# Reading a minibinder interface with a YdhG-like protein

The starting design is a helical minibinder of 92 residues, set against a YdhG-like domain-containing protein from Geodermatophilaceae. All structures here are computed, and each outcome reflects a prediction about the interface rather than a measured affinity.

Target sequence: MPTDPEADDLLSEHPEAVAATAQRLRTVLLEAHPQLEERVRRGWHSINYRDPVAGFVCAIFPTADRVQLVFEHGARLPDPEGRLSGTGKQVRTLDLTTPEEVDAAVVATFLDHAVELGAALRSR

Starting binder sequence: MSPAERIAAAIQRTVALLREQGTLDEEKMDDVHDGFRLKMMAADSDPERVREHTDLLQTFLRENGVDVSAFVEEGGPIAELRQIAQELIDAQ

Backbone model:
């Protein structure tokens, strides 16, 4: 697989652990849902993900010390173990600091629900 | 209004003012909607994050040829976001 230079360029601006965590997340998201359209938003330092049916689903926001995986409708996602943070009405965040913290099954499960929810909301 | 509600209102005012000015094309308007809005909602009213993201917005607007004076003047949406962040800091 060729390197995506826009994502690599953005992530190179961040500490090595943050960049590696974000790259791991990119891999996990796209392997779980290869239909997702990935788009780098350099002005906002984010990597955004849209589904053809669900629309905008989530974004990766690398920061100085962590990676935030942000779900547009995260407050409605099943989260029995309380892994998502946030207190607002809609958006929730999964905070990750190392590639080892990225649990592919956990991320894929949140993503499955997020895509299903987005598709249901748009069919209304 | 809660701080979160005031932040949401300031975001809406930002988008409305940008559409009124018409300086940004649709791709750049999508950047504000998918980027700035989402970052600010994910900030969960943390005043340092609110301040940081507001600074990113101002930089983005200037880099894209937007005259920011209406946003940063008293009563403008950037001024409001900075005031909210300061009020949250003062309340700590």
């Amino acid at each position: 697989m060729p390197t995506d230079p826009e994502a690599d360029d953005l992530l190179s601006e961040h500490p090595e652990a943050v960049a590696a965590t974000a790259q791991r997340l990119r891999t996990v998201l796209l392997e779980a849902h290869p239909q997702l359209e990935e788009r780098v938003r350099r002005g906002w330092h984010s990597i955004n993900y849209r589904d053809p049916v669900a629309g905008f689903v989530c974004a990766i926001f690398p920061t100085a010390d962590r990676v935030q995986l942000v779900f547009e409708h995260g407050a409605r996602l099943p989260d029995p173990e309380g892994r998502l943070s946030g207190t607002g009405k809609q958006v929730r965040t999964l905070d990750l600091t190392t590639p080892e913290e990225v649990d592919a099954a956990v991320v894929a499960t949140f993503l499955d629900h997020a895509v299903e929810l987005g598709a249901a909301l748009r069919s209304r | 209004m809660s701080p979160a509600e005031r932040i949401a209102a300031a975001i809406q005012r930002t988008v409305a003012l940008l559409r009124e000015q018409g300086t940004l094309d649709e791709e750049k308007m999508d950047d504000v909607h998918d980027g700035f809005r989402l970052k600010m909602m994910a900030a969960d009213s943390d005043p340092e994050r609110v301040r940081e993201h507001t600074d990113l917005l101002q930089t983005f607007l200037r880099e894209n040829g937007v005259d920011v004076s209406a946003f940063v003047e008293e009563g403008g949406p950037i001024a409001e976001l900075r005031q909210i962040a300061q009020e949250l800091i003062d309340a700590q």

Helix 2 of the binder makes most of the contacts. Its Leu38, Met41 and Ala42 cover a hydrophobic target patch that includes Phe56, Phe61, Val70 and Val91. The binder's Phe36 and Lys39, together with Leu57 and Phe60 from helix 3, gather around the target's Trp44.

Polar contacts accompany these. The binder's Glu27 pairs with target Arg39, its Asp31 and Asp34 with target Arg41, and its Arg37 with target Glu72. In the loop after helix 2, Asp44 hydrogen-bonds to target Thr87.

Each mutant is made from, and compared with, the baseline: the best design so far.

## 1. E27D+A42F

What E27D+A42F does, basically, is reduce predicted binding. Both sites are in helix 2, where Glu27 forms a salt bridge with target Arg39 and Ala42 rests against target Val70. The mutant cannot be placed reliably, so its contacts are unknown. Aspartate may be too short to reach, or phenylalanine too large to fit, but the pair does not separate these possibilities. The starting design remains the baseline.

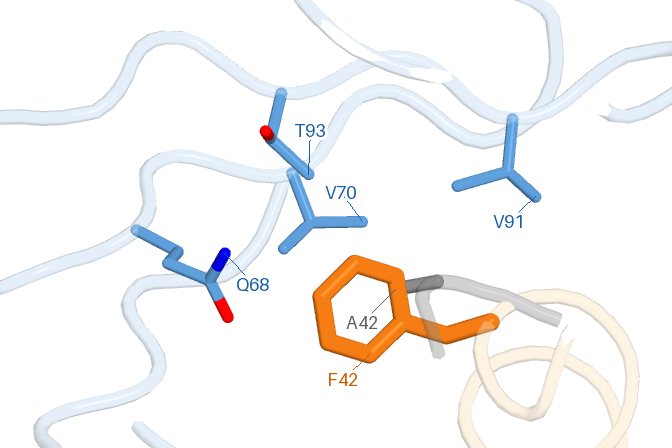
A42F near target Gln68, Val70, Val91 and Thr93, with the old side chain in gray, the new one in orange and target residues in blue. Throughout, dashed lines are the polar contacts of just the one model drawn; the text goes by what most predictions agree on, which may be fewer bonds.

## 2. L57K

Mutant L57K behaves in the prediction as a severely compromised binder. Leu57, in helix 3, lies against the indole ring of target Trp44, and with lysine there no dependable complex emerges. A likely reason is the cost of taking a charged group out of water and into greasy surroundings. Leucine stays.

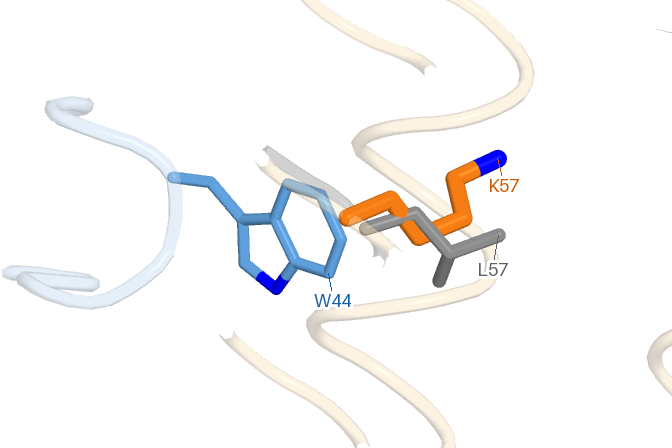
L57K beside target Trp44, with the mutant laid onto the earlier design's pose.

## 3. G35I+K39Y

In the presence of G35I+K39Y, modelled binding appears greatly diminished. In the baseline's helix 2, Gly35 just grazes target Trp44 and Phe61, while Lys39 lies against both and hydrogen-bonds to the Trp44 backbone. The mutant's placement is uncertain. Isoleucine may crowd a spot where glycine needs little room, and a rigid tyrosine may be unable to copy lysine's hydrogen bond. Neither substitution is kept.

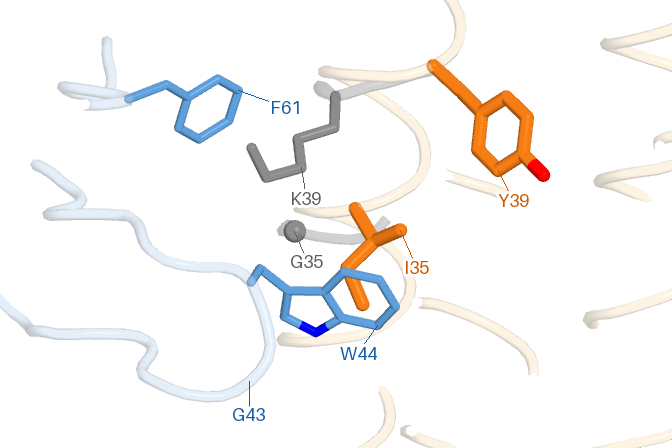
G35I and K39Y near target Gly43, Trp44 and Phe61, with the mutant overlaid on the earlier pose.

## 4. E73A

The binder with E73A is expected to bind the target about as avidly as the baseline. Position 73 is in a binder loop, and neither glutamate nor alanine there engages the target consistently, which probably explains why the lost charge matters so little. The baseline keeps Glu73.

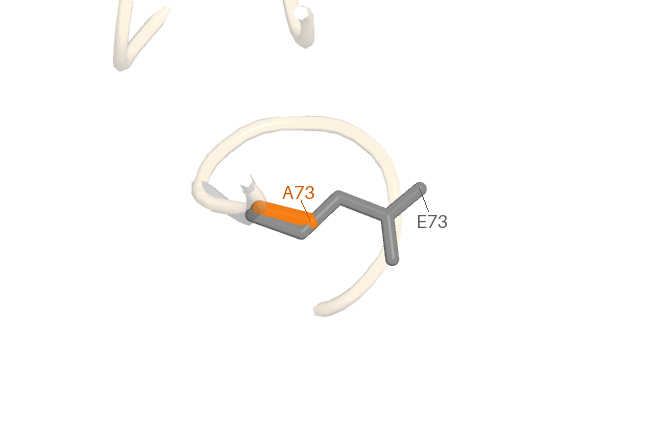
E73A, with the old binder laid onto the new pose and no target residue close enough to draw.

## 5. D44Q

What D44Q does is sharply reduce predicted binding. The binder's Asp44 sits against Gly86 in a target loop and hydrogen-bonds to both the backbone and the side chain of target Thr87. The glutamine mutant has no trustworthy docked arrangement. A short carboxylate is well suited to accepting closely spaced hydrogen bonds, and a longer, neutral amide plausibly misses that geometry. Asp44 is retained.

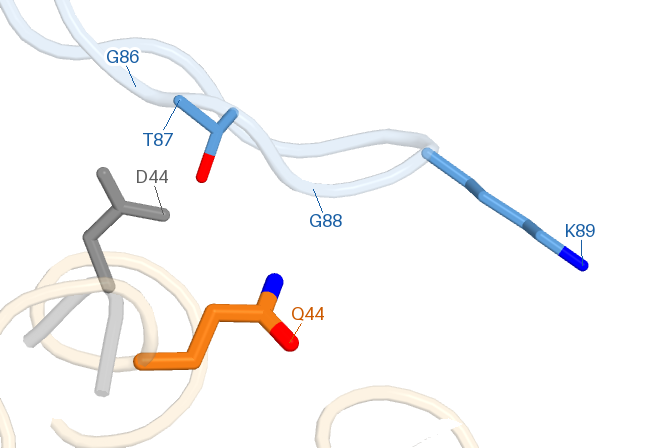
D44Q beside target Gly86, Thr87, Gly88 and Lys89.

## 6. D34R

Mutant D34R behaves as a much improved binder in the computation. Asp34, in helix 2, pairs with target Arg41. Arginine instead lies against target Phe56 and forms a salt bridge with target Glu72, although it also approaches the positive charge of target Arg50.

Other binder residues adjust: Glu27 switches from target Arg39 to Arg41, Asp31 stops packing against Arg41, and Leu38 trades target Val70 for Glu72. Arginine's reach may help, as may thinning out the acidic residues along this helix. D34R enters the baseline.

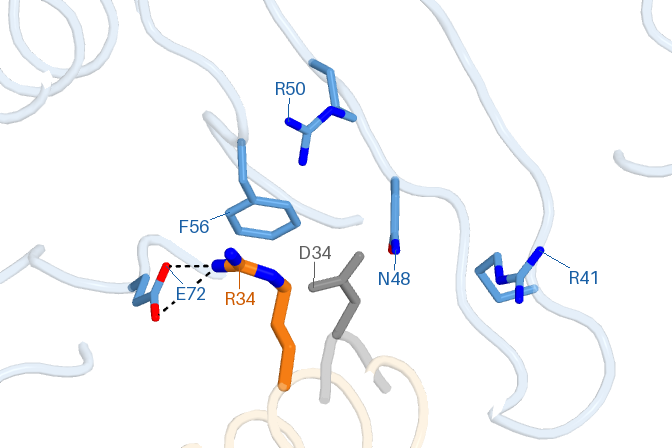
D34R among target Arg41, Asn48, Arg50, Phe56 and Glu72.

## 7. R49L

In the presence of R49L, predicted binding appears enhanced. Arg49, in helix 3, hydrogen-bonds to target Gln68 in the baseline, and in the starting design it lies near the like-charged target Arg66. Leucine rests against target Thr63, so the gain may come from replacing an awkward charge with a nonpolar contact.

The binder's Leu38 also gains contact with target Val70 and Val91, and its Lys39 adds a hydrogen bond to the backbone of target His45. Arg34 loses its contacts with target Arg50, Phe56 and Glu72, which cautions against crediting the previous gain to that salt bridge alone. R49L is carried forward.

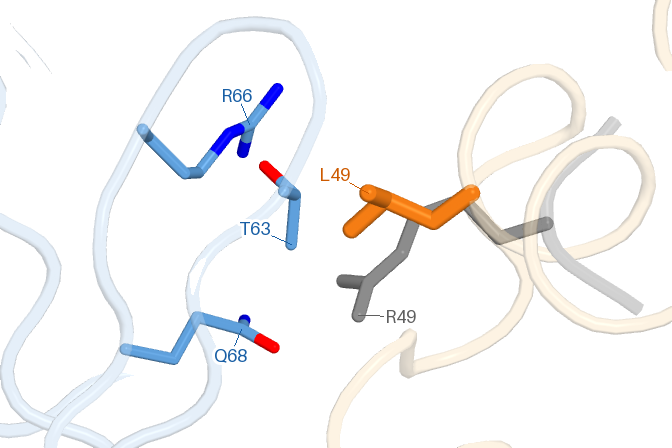
R49L near target Thr63, Arg66 and Gln68.

## 8. V15I

The binder with V15I is predicted to bind less avidly than the baseline. Neither side chain at this helix 1 position has a lasting contact with the target, yet the binder's Glu52 loses its packing and backbone hydrogen bond with target Ala64. Perhaps the extra carbon shifts the helices against each other, though the contacts do not establish this. Val15 stays.

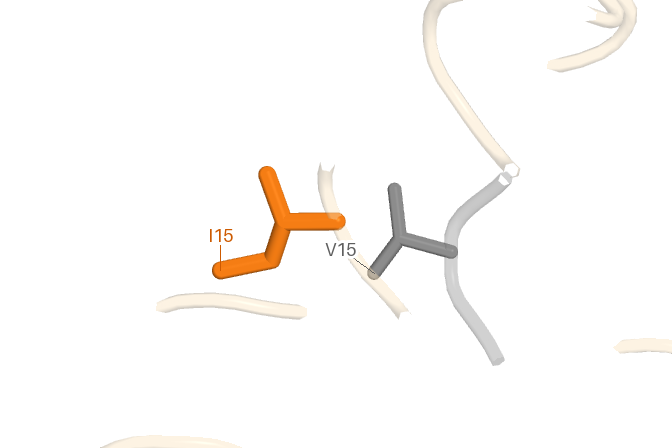
V15I, with no target residue near enough to be drawn.

## 9. A42Y+L49S

The effect of A42Y+L49S is a large drop in predicted binding. In the baseline, Ala42 touches target Phe61 and Val70 while its backbone hydrogen-bonds to target Gln68, and Leu49 meets target Thr63. The mutant's binding mode is unresolved. Tyrosine could overfill the alanine site, and serine offers much less nonpolar surface than leucine, so either may contribute. Both are dropped.

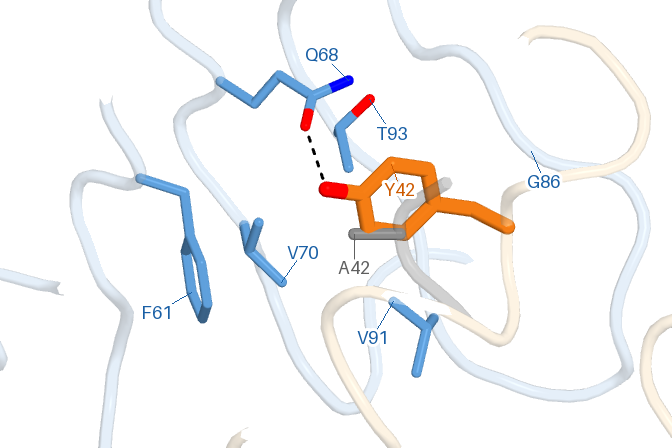
A42Y among target Phe61, Gln68, Val70, Gly86, Val91 and Thr93.

## 10. A42L

Mutant A42L is modelled as a badly compromised binder. Leucine still touches target Phe61 and Val70, but the backbone hydrogen bond to target Gln68 disappears. The binder's Leu38 also loses target Val70 and Val91, and its Lys39 loses the bond to target His45. Arg34 regains its earlier contacts without rescuing the design.

This single substitution isolates position 42. It suggests that a larger side chain, even a hydrophobic one, props helix 2 away from the target's strands. Alanine is retained.

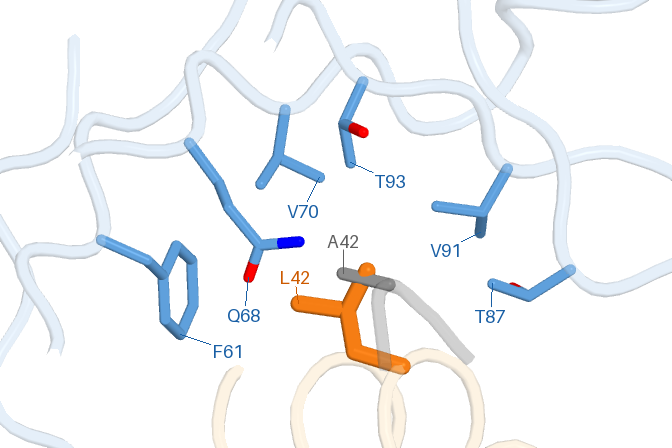
A42L among target Phe61, Gln68, Val70, Thr87, Val91 and Thr93.

## 11. D31E+E52Q

With D31E+E52Q present, computed binding appears diminished. In helix 2, the longer Glu31 hydrogen-bonds to target Trp44 but gives up aspartate's salt bridge with target Arg41. In helix 3, Glu52 touches target Thr63 and Ala64 and bonds to the Ala64 backbone, whereas Gln52 holds no persistent contact. Both substitutions look conservative, yet each removes an interaction, and their shares of the loss are unknown. The baseline is unchanged.

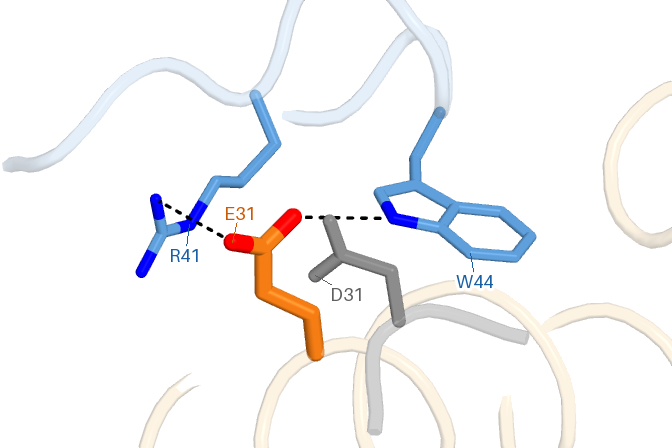
D31E beside target Arg41 and Trp44.

## 12. E48A+V50I

The binder with E48A+V50I is expected to bind more avidly than the baseline. Neither helix 3 position engages the target consistently, before or after, so the contacts offer no explanation. Alanine favors helices and isoleucine could improve internal packing, but these are conjectures. The two substitutions enter the baseline together.

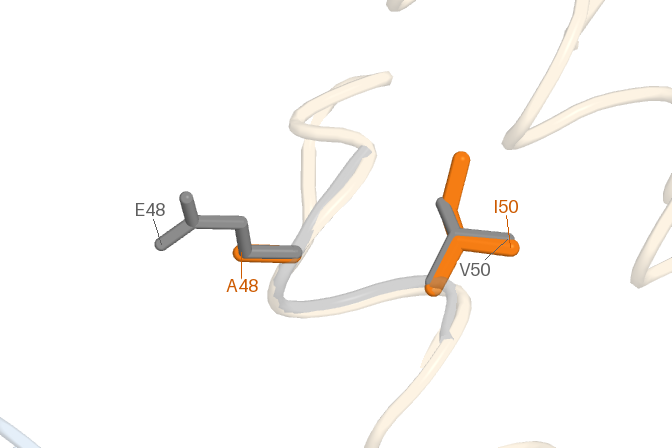
E48A and V50I, with no target residue close enough to appear.

## 13. K39I

What K39I does, basically, is cut predicted binding steeply. The binder's Lys39 has two jobs: its hydrocarbon stem can lie along target Trp44 and Phe61, while it donates hydrogen bonds to the backbone of target Trp44 and His45. The mutant cannot be positioned with confidence. Isoleucine is shorter, branched and has no side-chain donor, which suggests that hydrophobicity alone is insufficient here. Lys39 stays.

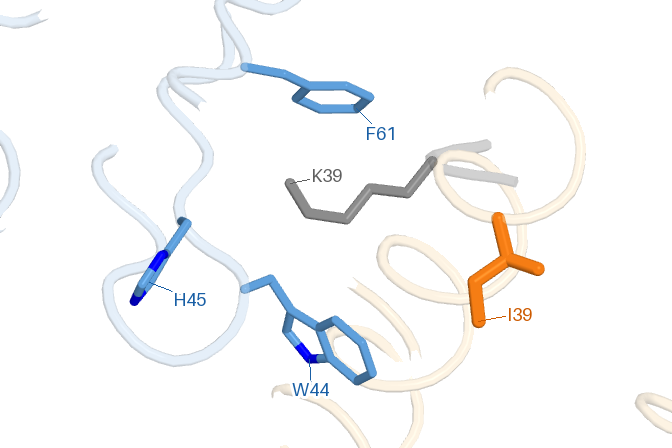
K39I near target Trp44, His45 and Phe61, with the mutant laid onto the earlier pose.

## 14. D46W

Mutant D46W behaves as a far weaker binder in the prediction. Asp46, in the loop before helix 3, forms a salt bridge with target Arg66. Tryptophan spreads over target Arg66, Ser85 and Asp95, but cannot pair charges.

Although the binder's Arg34 regains target Glu72, its Lys39, Ala42 and Asp44 lose contacts with target His45, Phe61 and Gly86, respectively. The bulky ring seems to add local contact at the price of the wider fit, and it is not kept.

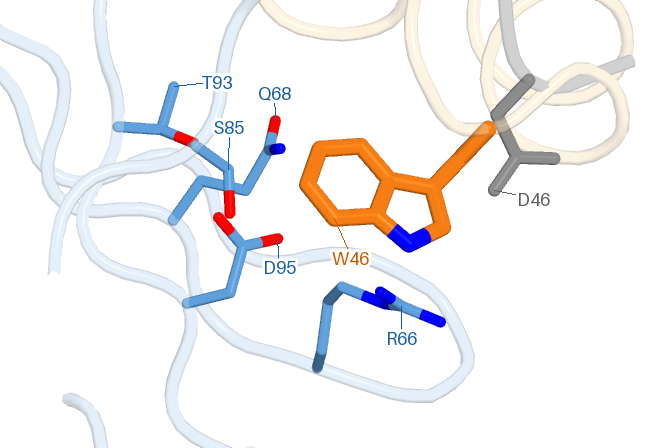
D46W among target Arg66, Gln68, Ser85, Thr93 and Asp95.

## 15. K39L+A42N

In the presence of K39L+A42N, predicted binding appears strongly diminished, and there is no reliable complex to inspect. Leucine cannot supply lysine's hydrogen bonds to the target backbone, and asparagine brings a larger, polar group to the site facing target Phe61 and Val70. Both explanations fit the earlier mutants at these helix 2 positions, but neither is isolated here. The baseline stands.

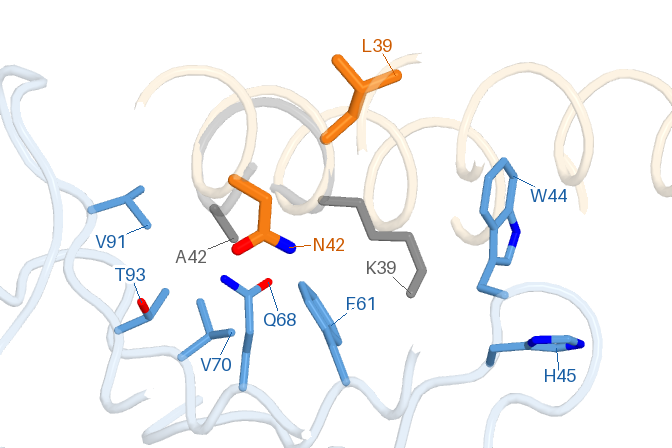
K39L and A42N overlaid on the earlier pose, near target Trp44, His45, Phe61, Gln68, Val70, Val91 and Thr93.

## 16. D31S+A42F

The binder with D31S+A42F is predicted to bind far less avidly than the baseline, and it adopts a different pose. Ser31 keeps neither aspartate's salt bridge with target Arg41 nor its contact with target Trp44. Phe42 meets target Phe56, Val70, Glu72 and Val91, but lacks alanine's contacts with target Phe61 and Gln68. The ring may find room only when the binder moves, and losing the salt bridge may ease that move. Neither substitution is kept.

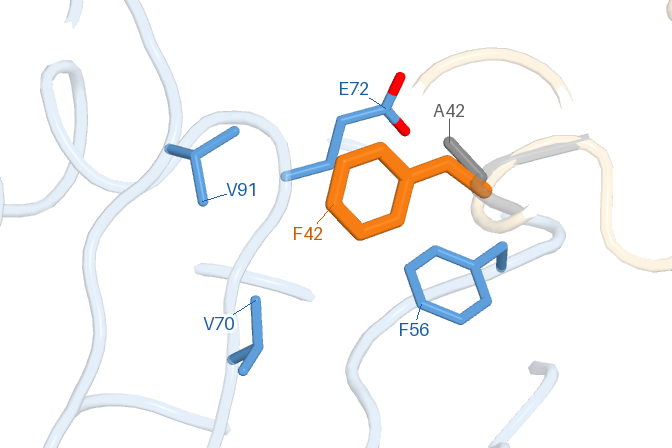
A42F near target Phe56, Val70, Glu72 and Val91, with the old binder laid onto the new pose.

## The resulting design and what the target favors

The best design carries D34R+E48A+R49L+V50I. It is predicted to bind far better than the starting design, and its interface is modelled with confidence.

Final binder sequence: MSPAERIAAAIQRTVALLREQGTLDEEKMDDVHRGFRLKMMAADSDPALIREHTDLLQTFLRENGVDVSAFVEEGGPIAELRQIAQELIDAQ

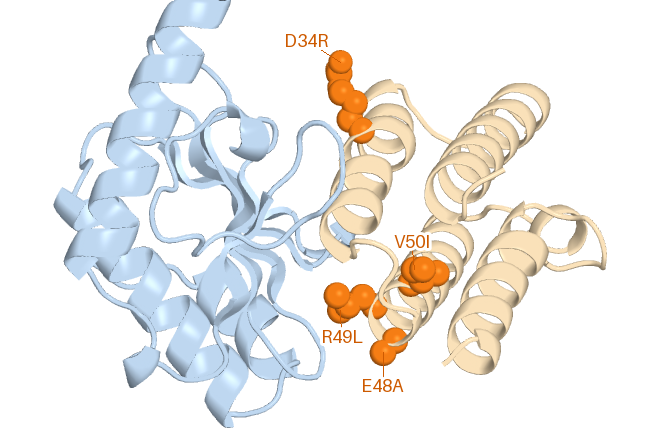
The whole final complex, with the target in pale blue, the binder in pale orange and side chains that differ from the start as orange spheres.

The predictions favor a binder that covers two nonpolar features. Target Trp44 is surrounded by the binder's Val32, Phe36, Leu56, Leu57 and Phe60, while the target patch around Phe61, Val70 and Val91 receives Leu38, Met41 and Ala42. Lys39 links the two, combining a long stem with hydrogen bonds to the target backbone. Position 42 does best with a small side chain, as every mutant with something larger than alanine fares worse.

Around this core, the predictions favor acidic binder residues with specific target partners: Asp31 with Arg41, Asp44 with Thr87, Asp46 with Arg66, and Glu52 with the Ala64 backbone. They prefer arginine to aspartate at binder position 34 and leucine to arginine at 49, and they favor Ala48 and Ile50 as a pair.

On the binder, they argue against bulk at 42 or 46, lysine at 57, a purely hydrophobic replacement for Lys39, and glutamine at 44. Even a small change away from the interface, such as V15I, can weaken predicted binding.